# Fitting a nanobody to a rust fungus protein

The starting design is a nanobody that rests all three of its binding loops against a DUF4219 domain-containing protein from Austropuccinia psidii MF-1.

Target sequence: MDKDLKDNRNIPILNGTNYSEWYRRTQIYLRSKDLLDVCLNSIPPEATPSLVNKWKEMSCDAVSFISSKIEPFVLIEVVDDETMEDAHLLWEKINEHYASKTEINRGHVVMNWVYIAYKGNLHEFIKKCQQLLIKIASVNIKIAPNVLSYMILGELCDHTSMYHLADS

Starting nanobody: EVQLVESGGGLVQAGGSLRLSCAASGFTLSTYEVYWYRQAPGKEREWVAAIYRFGSTNYADSVKGRFTISRDNSKNTVYLQMNSLKPEDTAVYYCNVIERRGLELISRYWGQGTQVTVSS

Folding the sequences together gives this model.
């Protein structure tokens, strides 16, 4: 029994950067313990008392393991009175939380880049571009370097030229 | 008043498609699990598909790859897209709204059913 707990050392603690690895490794572990089904499926409606009790036992084990492999700030967000007792709800909520947070964060980073604006101070503009490039890399978005260069130069050229024309 | 109304059934030839709708009024469907069941004459009601609270789905083996369940919260409606229909899919199809009480799932509301007939 304790030997199987050592085999779970390869499962990282879930955070904002490793969801895909965490998900796959956690699935493999839960399947090896016959706990994956209670994570992937709700108990059938109108289940017999015997099945309900068995589901409760397996669900409790799955929740305990999953909770041990997520970081504390995520734990607070996804574990509540309902999900604490129901592995399916917990599993579904974690997946929605990380799919939503990852895609929203990627969307925000892309939109910040698309709407980056030169406002007359070249030094500040370059700093902002550098910071946004770091953020783009941190969310695993890859933009070809020549495309990045053209977007930056285009913004500088368009805004310096257009401001002169608008005063006429 | 609470209502749950299925529609979209009909007669179709084998290999054809139908989309069933399950429209709710009097309550918000997006917070519930919704299941589709079917019952052929003289047979027991069987489960077909589920859509869960956070949008994950599951299907009976007999319909996997052919049927797709989905939810449109703006219309308070759940759909069952049925492709590659077979004569054995002929049945009355019911949607059922599931209330979760801990690990006990309760069949709270049933629709009236909509007939699907697949001719050979």
């Amino acid at each position: 029994m304790d030997k199987d707990l050592k085999d779970n050392r390869n499962i990282p603690i879930l955070n904002g950067t490793n969801y895909s690895e965490w998900y796959r490794r956690t699935q493999i572990y839960l399947r090896s313990k016959d706990l994956l089904d209670v994570c992937l499926n709700s108990i059938p409606p109108e289940a017999t008392p015997s099945l309900v009790n068995k589901w409760k036992e397996m669900s409790c084990d799955a929740v305990s393991f999953i909770s041990s492999k997520i970081e504390p700030f995520v734990l607070i967000e996804v574990v509540d009175d309902e999900t604490m007792e129901d592995a399916h709800l917990l599993w579904e909520k974690i997946n929605e939380h990380y799919a939503s947070k990852t895609e929203i964060n990627r969307g925000h980073v892309v939109m910040n880049w698309v709407y980056i604006a030169y406002k007359g101070n070249l030094h500040e503009f370059i700093k902002k571009c550098q910071q946004l490039l770091i953020k783009i890399a941190s969310v695993n978005i890859k933009i070809a370097p020549n495309v990045l260069s053209y977007m930056i130069l285009g913004e500088l050229c368009d805004h310096t030229s257009m401001y002169h024309l608008a005063d006429s | 008043e609470v209502q749950l109304v299925e529609s979209g059934g009909g007669l179709v030839q084998a290999g054809g498609s139908l989309r069933l709708s399950c429209a709710a009024s009097g309550f918000t469907l997006s917070t519930y699990e919704v299941y589709w069941y079917r019952q052929a004459p003289g047979k027991e009601r069987e489960w077909v598909a589920a859509i869960y609270r956070f949008g994950s789905t599951n299907y009976a083996d007999s319909v996997k790859g052919r049927f797709t369940i989905s939810r449109d919260n703006s219309k308070n409606t759940v759909y069952l897209q049925m492709n590659s229909l077979k004569p054995e899919d002929t049945a009355v199809y019911y949607c059922n709204v599931i209330e979760r009480r801990g690990l006990e799932l309760i069949s709270r509301y049933w629709g009236q059913g909509t007939q699907v007939t697949v001719s050979s």

Residues are numbered sequentially along each chain, not by an antibody scheme. The binder's CDR1 and CDR3 meet the target loop running from Asn41 to Glu46. CDR2 touches the start of that loop and lies along an acidic, largely helical target surface from Glu82 to Glu96, while CDR3 also reaches a helix bearing target Trp55 and Lys56. All structures and binding outcomes here are computer predictions, not measurements.

## Mutant 1

Problem: What does Tyr52→Leu/Leu105→Asp, spanning CDR2 and CDR3, do to the binder?

Solution: It ranks far lower than the starting design, our incumbent. Tyr52 lay against target Ser42 and His88, and Leu105 against target Ile43 and Pro45, with a backbone hydrogen bond to Glu46. The mutant has no reliable placement; either the lost ring or the acid introduced near target Glu46 could be responsible.

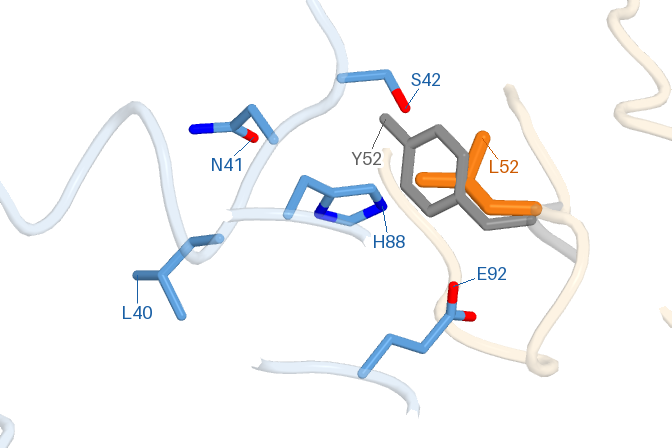
Tyr52→Leu overlaid on the earlier pose, with the old side chain gray, the new one orange and target residues, including Ser42 and His88, blue. The close-ups each come from a single predicted structure, whose polar contacts are dashed; some don't hold up in repeat predictions, and the text doesn't count them.

## Mutant 2

Problem: How does Arg53→Trp in CDR2 fare?

Solution: Computed binding goes down sharply. Arg53 formed a salt bridge with target Glu82, and the mutant's contacts are uncertain. The rigid indole may be too bulky here, so the lost charge need not be the cause.

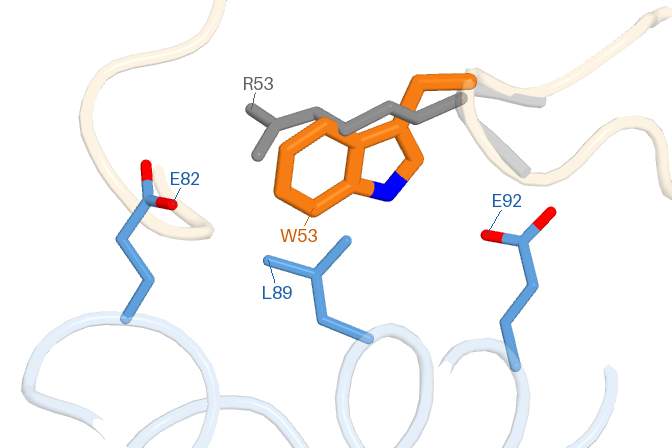
Arg53→Trp overlaid near target Glu82, Leu89 and Glu92.

## Mutant 3

Problem: What follows from Ser56→Phe in CDR2?

Solution: The modelled interface deteriorates badly. Ser56 hydrogen-bonded to target Glu92 through both backbone and side chain. Phenylalanine has no hydroxyl and probably crowds this close approach, although its position is unresolved.

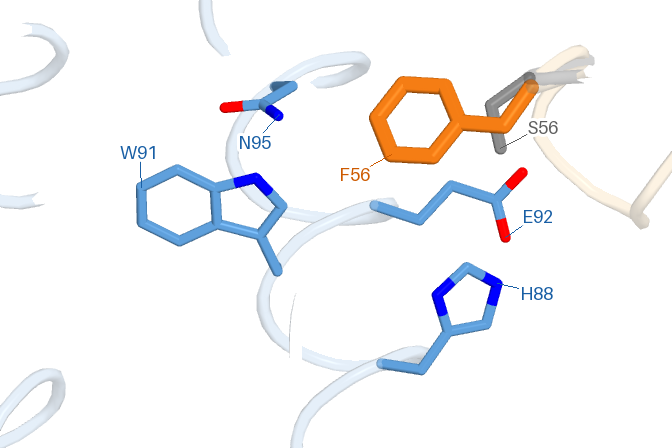
Ser56→Phe overlaid near target His88, Trp91 and Glu92.

## Mutant 4

Problem: Where does the CDR2 pair Phe54→Gly/Ser56→Thr rank?

Solution: Far lower, with no dependable pose. Glycine removes the ring that covered target Glu92, Lys93 and Glu96, while threonine keeps a hydroxyl but adds a methyl group near that same Glu92. Their effects cannot be separated.

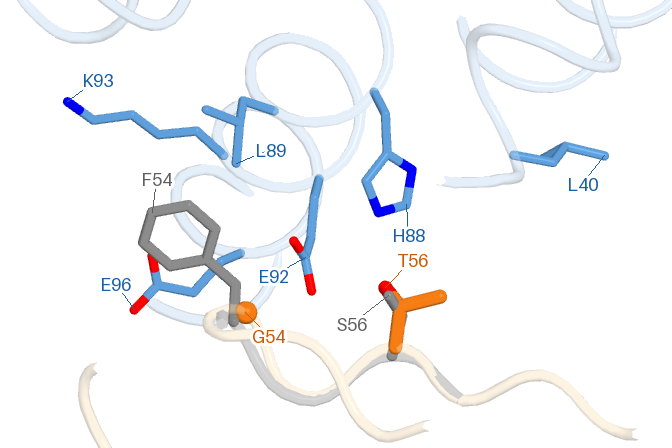
Phe54→Gly/Ser56→Thr overlaid near target Glu92, Lys93 and Glu96.

## Mutant 5

Problem: What happens with Tyr52→Phe in CDR2?

Solution: The change is predicted to weaken binding greatly. A ring remains available for target Ser42 and His88, yet the binder no longer docks convincingly. This suggests that the hydroxyl matters in these polar surroundings, though the starting contacts show no hydrogen bond from it.

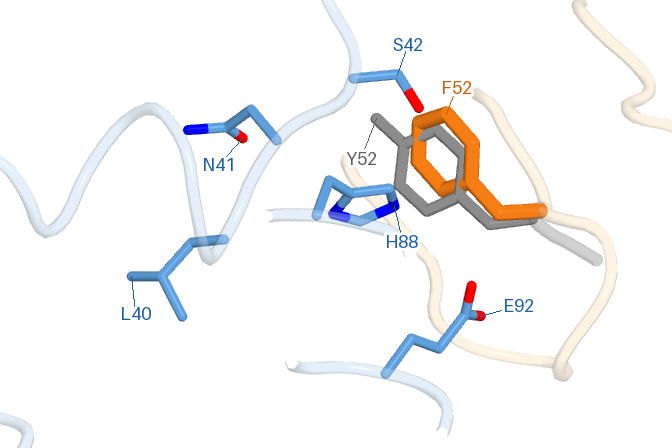
Tyr52→Phe overlaid near target Asn41, Ser42 and His88.

## Mutant 6

Problem: How does the design respond to Arg100→Ser in CDR3?

Solution: It ranks much lower. Arg100 hydrogen-bonded to target Ser42, formed a salt bridge with Asp86 and leaned on Leu89. Serine is probably too short to span these target residues, and no clear arrangement emerges.

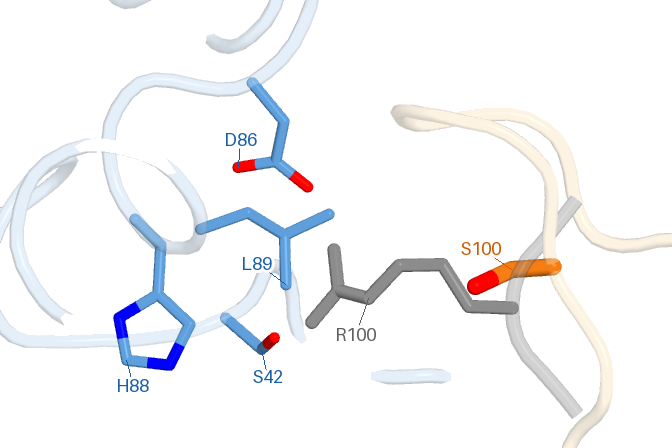
Arg100→Ser with target Ser42, Asp86 and Leu89.

## Mutant 7

Problem: What comes of Tyr52→Arg/Leu105→Phe, in CDR2 and CDR3?

Solution: Computed binding drops steeply, leaving the pose uncertain. A flexible cation replaces the phenol beside target Ser42 and His88, and a larger ring replaces the leucine beside target Ile43 and Pro45. Given mutant 5, losing tyrosine could be enough.

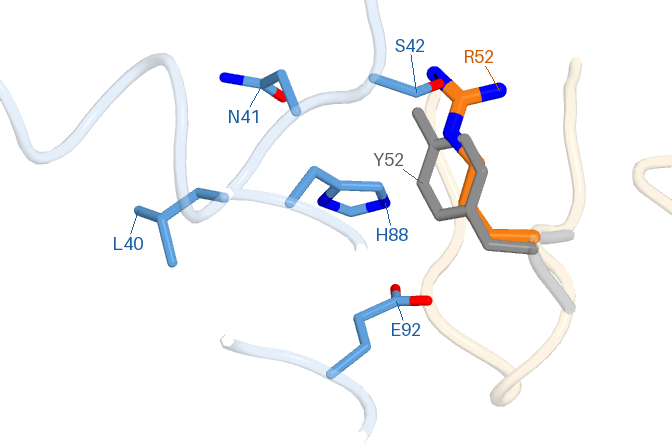
Tyr52→Arg with target Asn41, Ser42 and His88.

## Mutant 8

Problem: How does Arg53→Lys/Phe54→Trp in CDR2 compare with the incumbent?

Solution: The modelled interface deteriorates severely, and its new contacts cannot be trusted. Lysine keeps the charge that paired with target Glu82 but has less reach, while tryptophan enlarges the ring against the target helix at Glu92. Shape may matter more than chemical class at either position.

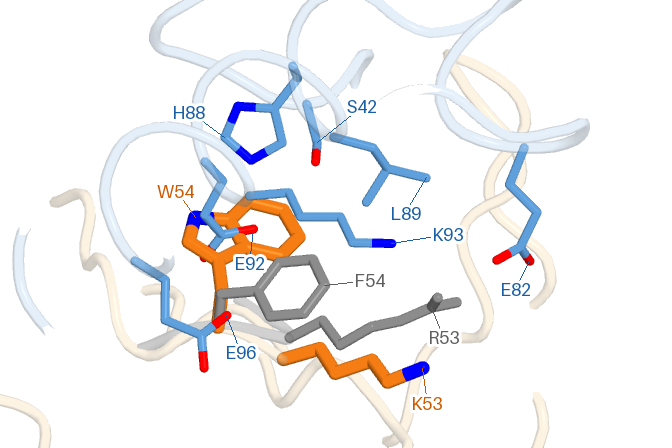
Arg53→Lys/Phe54→Trp overlaid near target Glu82, Glu92 and Lys93.

## Mutant 9

Problem: What is the effect of Asn58→Asp in CDR2?

Solution: The mutant ranks far lower and finds no settled placement. Asn58 hydrogen-bonded to target Asn41. Aspartate is similar in size but cannot donate a side-chain hydrogen bond, and its charge may suit this acidic target poorly.

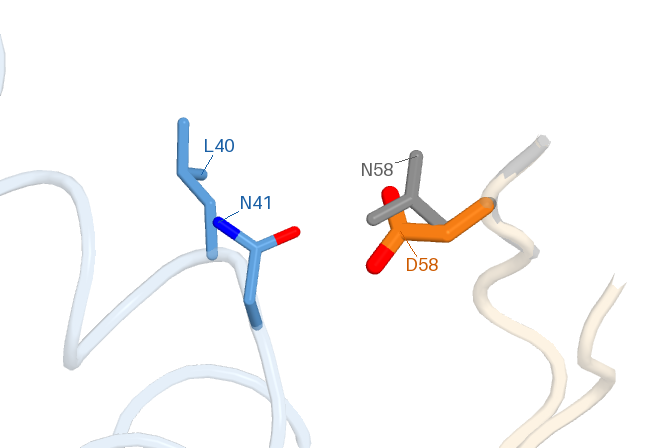
Asn58→Asp overlaid near target Leu40 and Asn41.

## Mutant 10

Problem: Where does Arg53→Gly/Phe54→Met in CDR2 leave the design?

Solution: Computed binding is essentially unchanged, and the incumbent stays. Gly53 gives up the salt bridge to target Glu82, while Met54 still covers target Glu92, Lys93 and Glu96, without the backbone hydrogen bond. Binder Arg100 trades target Ser42, Asp86 and Leu89 for the Ile43 backbone. Binder Tyr52 gains a hydrogen bond to target Asn41, and binder Arg108 meets target Pro45. These gains may offset the losses.

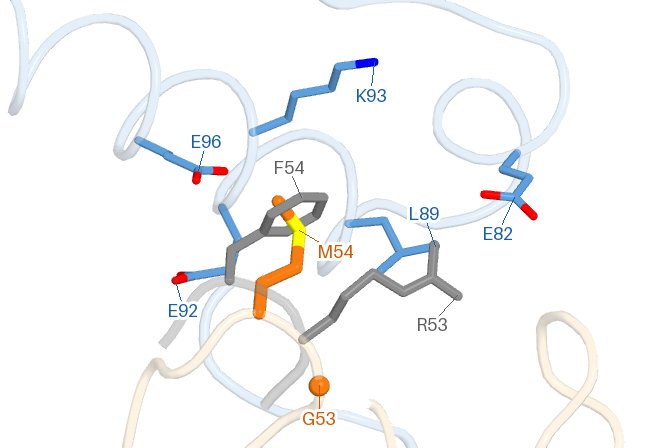
Arg53→Gly/Phe54→Met with target Glu82, Glu92, Lys93 and Glu96.

## Mutant 11

Problem: What does Ile106→Arg in CDR3 do?

Solution: It ranks higher and becomes the incumbent. Ile106 only grazed target Glu46, and Arg106 has no lasting target contact, so the benefit appears indirect, perhaps through loop shape or overall charge.

Elsewhere, framework Tyr37 now touches and hydrogen-bonds to target Glu46, and binder Tyr52 rests against target Asn41. Backbone bonds from binder Gly55 and Ser56 to target Glu92 disappear, as does the salt bridge from binder Arg100 to target Asp86.

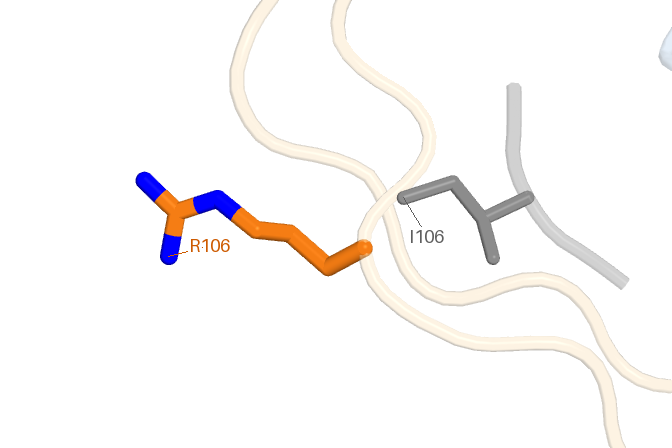
Ile106→Arg with the old binder laid onto the new pose and no target residue near enough to draw.

## Mutant 12

Problem: With Arg106 carried forward, how does Leu103→Glu in CDR3 fare?

Solution: Binding is predicted to weaken drastically, with no credible pose. Leu103 nestled against target Trp55, Lys56 and Asp86. A carboxylate probably suits the aromatic surface and nearby acid poorly, despite the lysine.

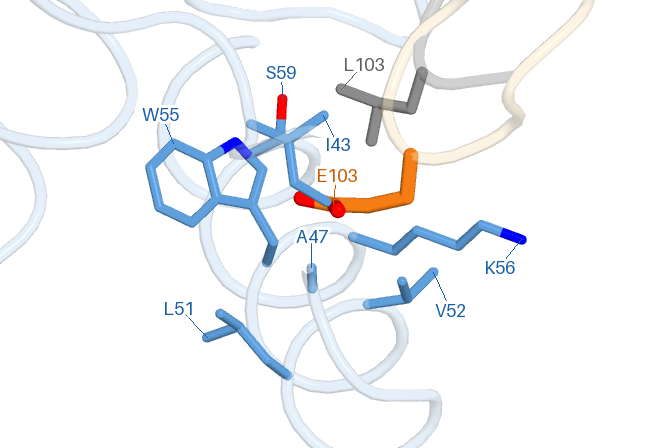
Leu103→Glu overlaid near target Val52, Trp55 and Lys56.

## Mutant 13

Problem: What results from Arg108→Tyr in CDR3?

Solution: Computed binding goes down. In the incumbent, Arg108 lies against target Pro45 and forms a salt bridge with Glu46; neutral tyrosine holds neither, suggesting that charge and reach matter. The binder's recently gained Tyr37 and Tyr52 contacts also vanish, although its backbone bonds to target Glu92 return.

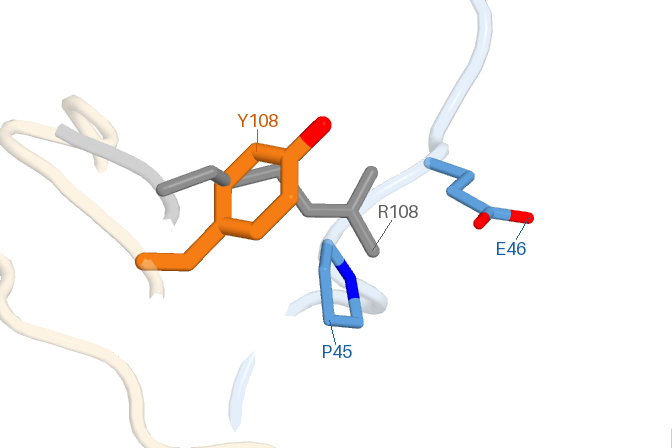
Arg108→Tyr with target Pro45 and Glu46.

## Mutant 14

Problem: Where does Tyr35→Trp in CDR1 rank?

Solution: Lower than the incumbent. Both rings sit against target Pro45, but the larger one may shift the binder: Tyr37 loses target Glu46, and Tyr52 loses target Asn41. The backbone bonds to target Glu92 and the salt bridge to target Asp86 return, apparently without compensating.

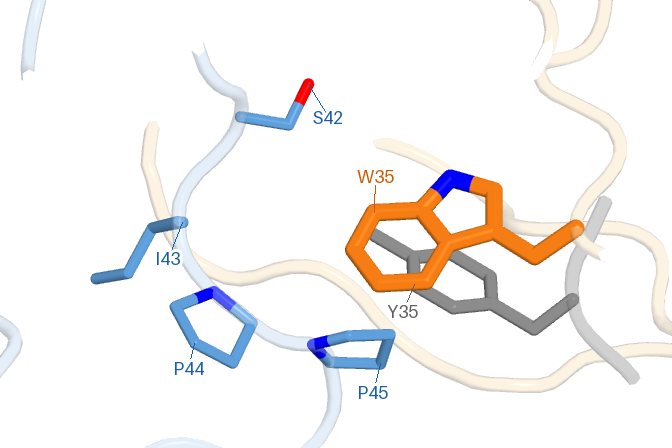
Tyr35→Trp with target Ser42, Pro44 and Pro45.

## Mutant 15

Problem: What happens with Tyr35→Ile/Arg101→Lys, in CDR1 and CDR3?

Solution: The modelled interface deteriorates greatly and becomes ill-defined. Tyr35 rested on target Pro45, whereas Arg101 only brushed target Asp81 and Glu82. The lost ring is the likelier cause, though this pair does not isolate it.

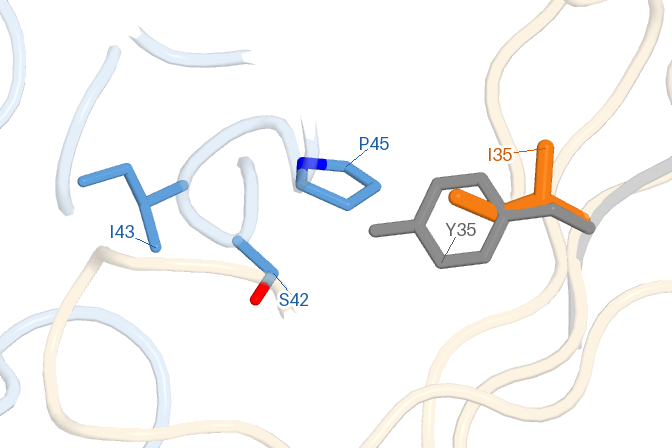
Tyr35→Ile overlaid near target Ser42, Ile43 and Pro45.

## Mutant 16

Problem: How does Tyr35→Met in CDR1 fare alone?

Solution: It ranks far lower and cannot be placed reliably. Methionine is hydrophobic but lacks the flat face that tyrosine offered target Pro45. Proline often stacks well on aromatic rings, which may explain the preference.

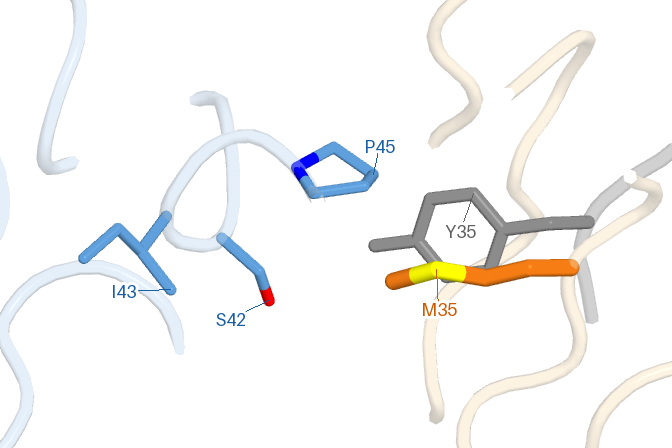
Tyr35→Met with target Ser42, Ile43 and Pro45.

## Mutant 17

Problem: What does the CDR3 pair Ile98→Thr/Gly102→Ala bring?

Solution: The modelled interface improves, and both changes join Arg106 in a new incumbent. Thr98 only skims target Pro45, where isoleucine made fuller contact. Ala102 keeps glycine's backbone hydrogen bond to target Glu82 and adds contact with target Glu85, while binder Phe54 reaches target Leu89. The added methyl may fill a gap or steady the loop, but neither change can be credited alone.

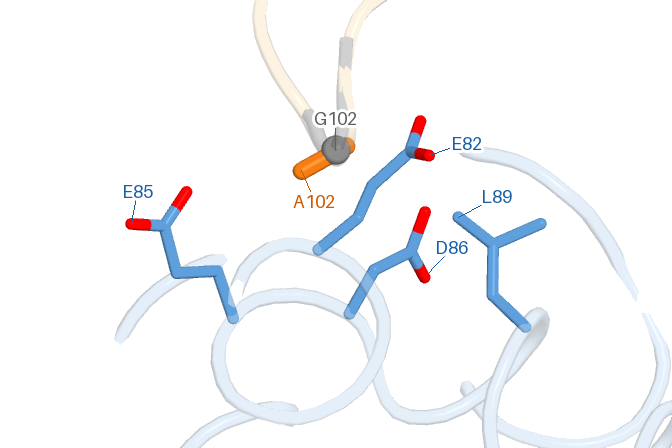
Gly102→Ala with target Glu82, Glu85 and Leu89.

## Mutant 18

Problem: What follows from Tyr35→His/Phe54→Met, in CDR1 and CDR2?

Solution: Computed binding falls a long way, and the pose is unclear. Tyr35 covered target Pro45, and Phe54 covered target Leu89, Glu92, Lys93 and Glu96. Met54 was tolerated in mutant 10, albeit in another background, so suspicion falls on the smaller, more polar histidine.

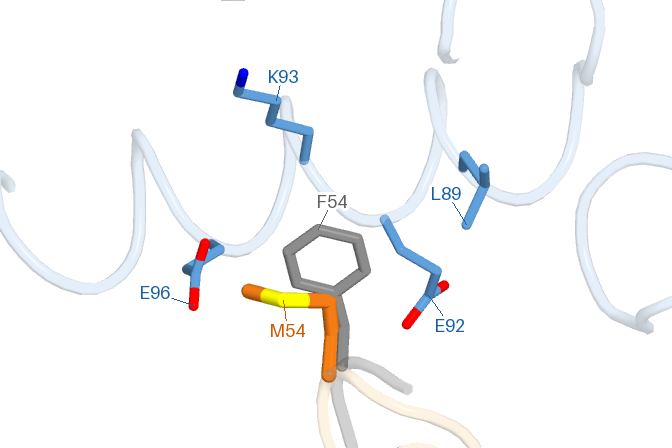
Phe54→Met overlaid near target Leu89, Glu92, Lys93 and Glu96.

## What this target wants

The best design is mutant 17, carrying Ile98→Thr/Gly102→Ala/Ile106→Arg. It ranks far higher than the start, and its interface is predicted with moderate confidence.

Final nanobody: EVQLVESGGGLVQAGGSLRLSCAASGFTLSTYEVYWYRQAPGKEREWVAAIYRFGSTNYADSVKGRFTISRDNSKNTVYLQMNSLKPEDTAVYYCNVTERRALELRSRYWGQGTQVTVSS

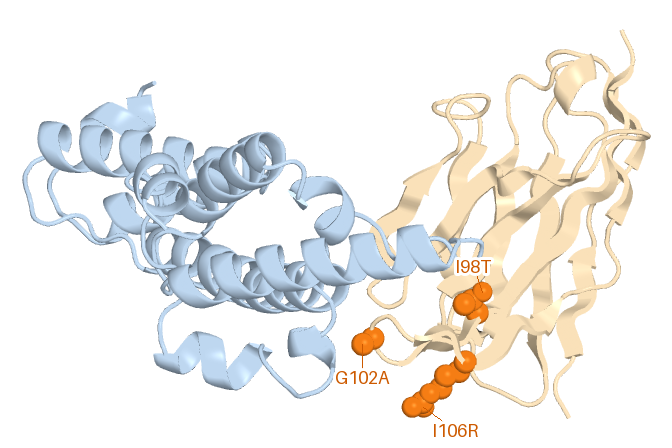
The final complex, with the target pale blue, the binder pale orange and side chains that differ from the start as orange spheres.

Around target Pro45 and Glu46, the predictions favor a binder with Tyr35 for ring packing, Arg108 for a salt bridge and Tyr37 within hydrogen-bonding reach. Near target Asn41 and Ser42, they favor the binder's Tyr52 with its hydroxyl, a neutral amide at 58 and a long arginine at 100.

Against the target helices, they favor a small hydroxyl side chain at binder position 56 and hydrophobic ones at 54 and 103. Arg106 is favored without steady contact, as are Thr98 and Ala102 together, while the Arg53 salt bridge appears dispensable in at least one setting.

The predictions argue against acids at binder positions 58 and 103, bulky rings at 53 and 56, and every tested replacement of Tyr35 or Tyr52.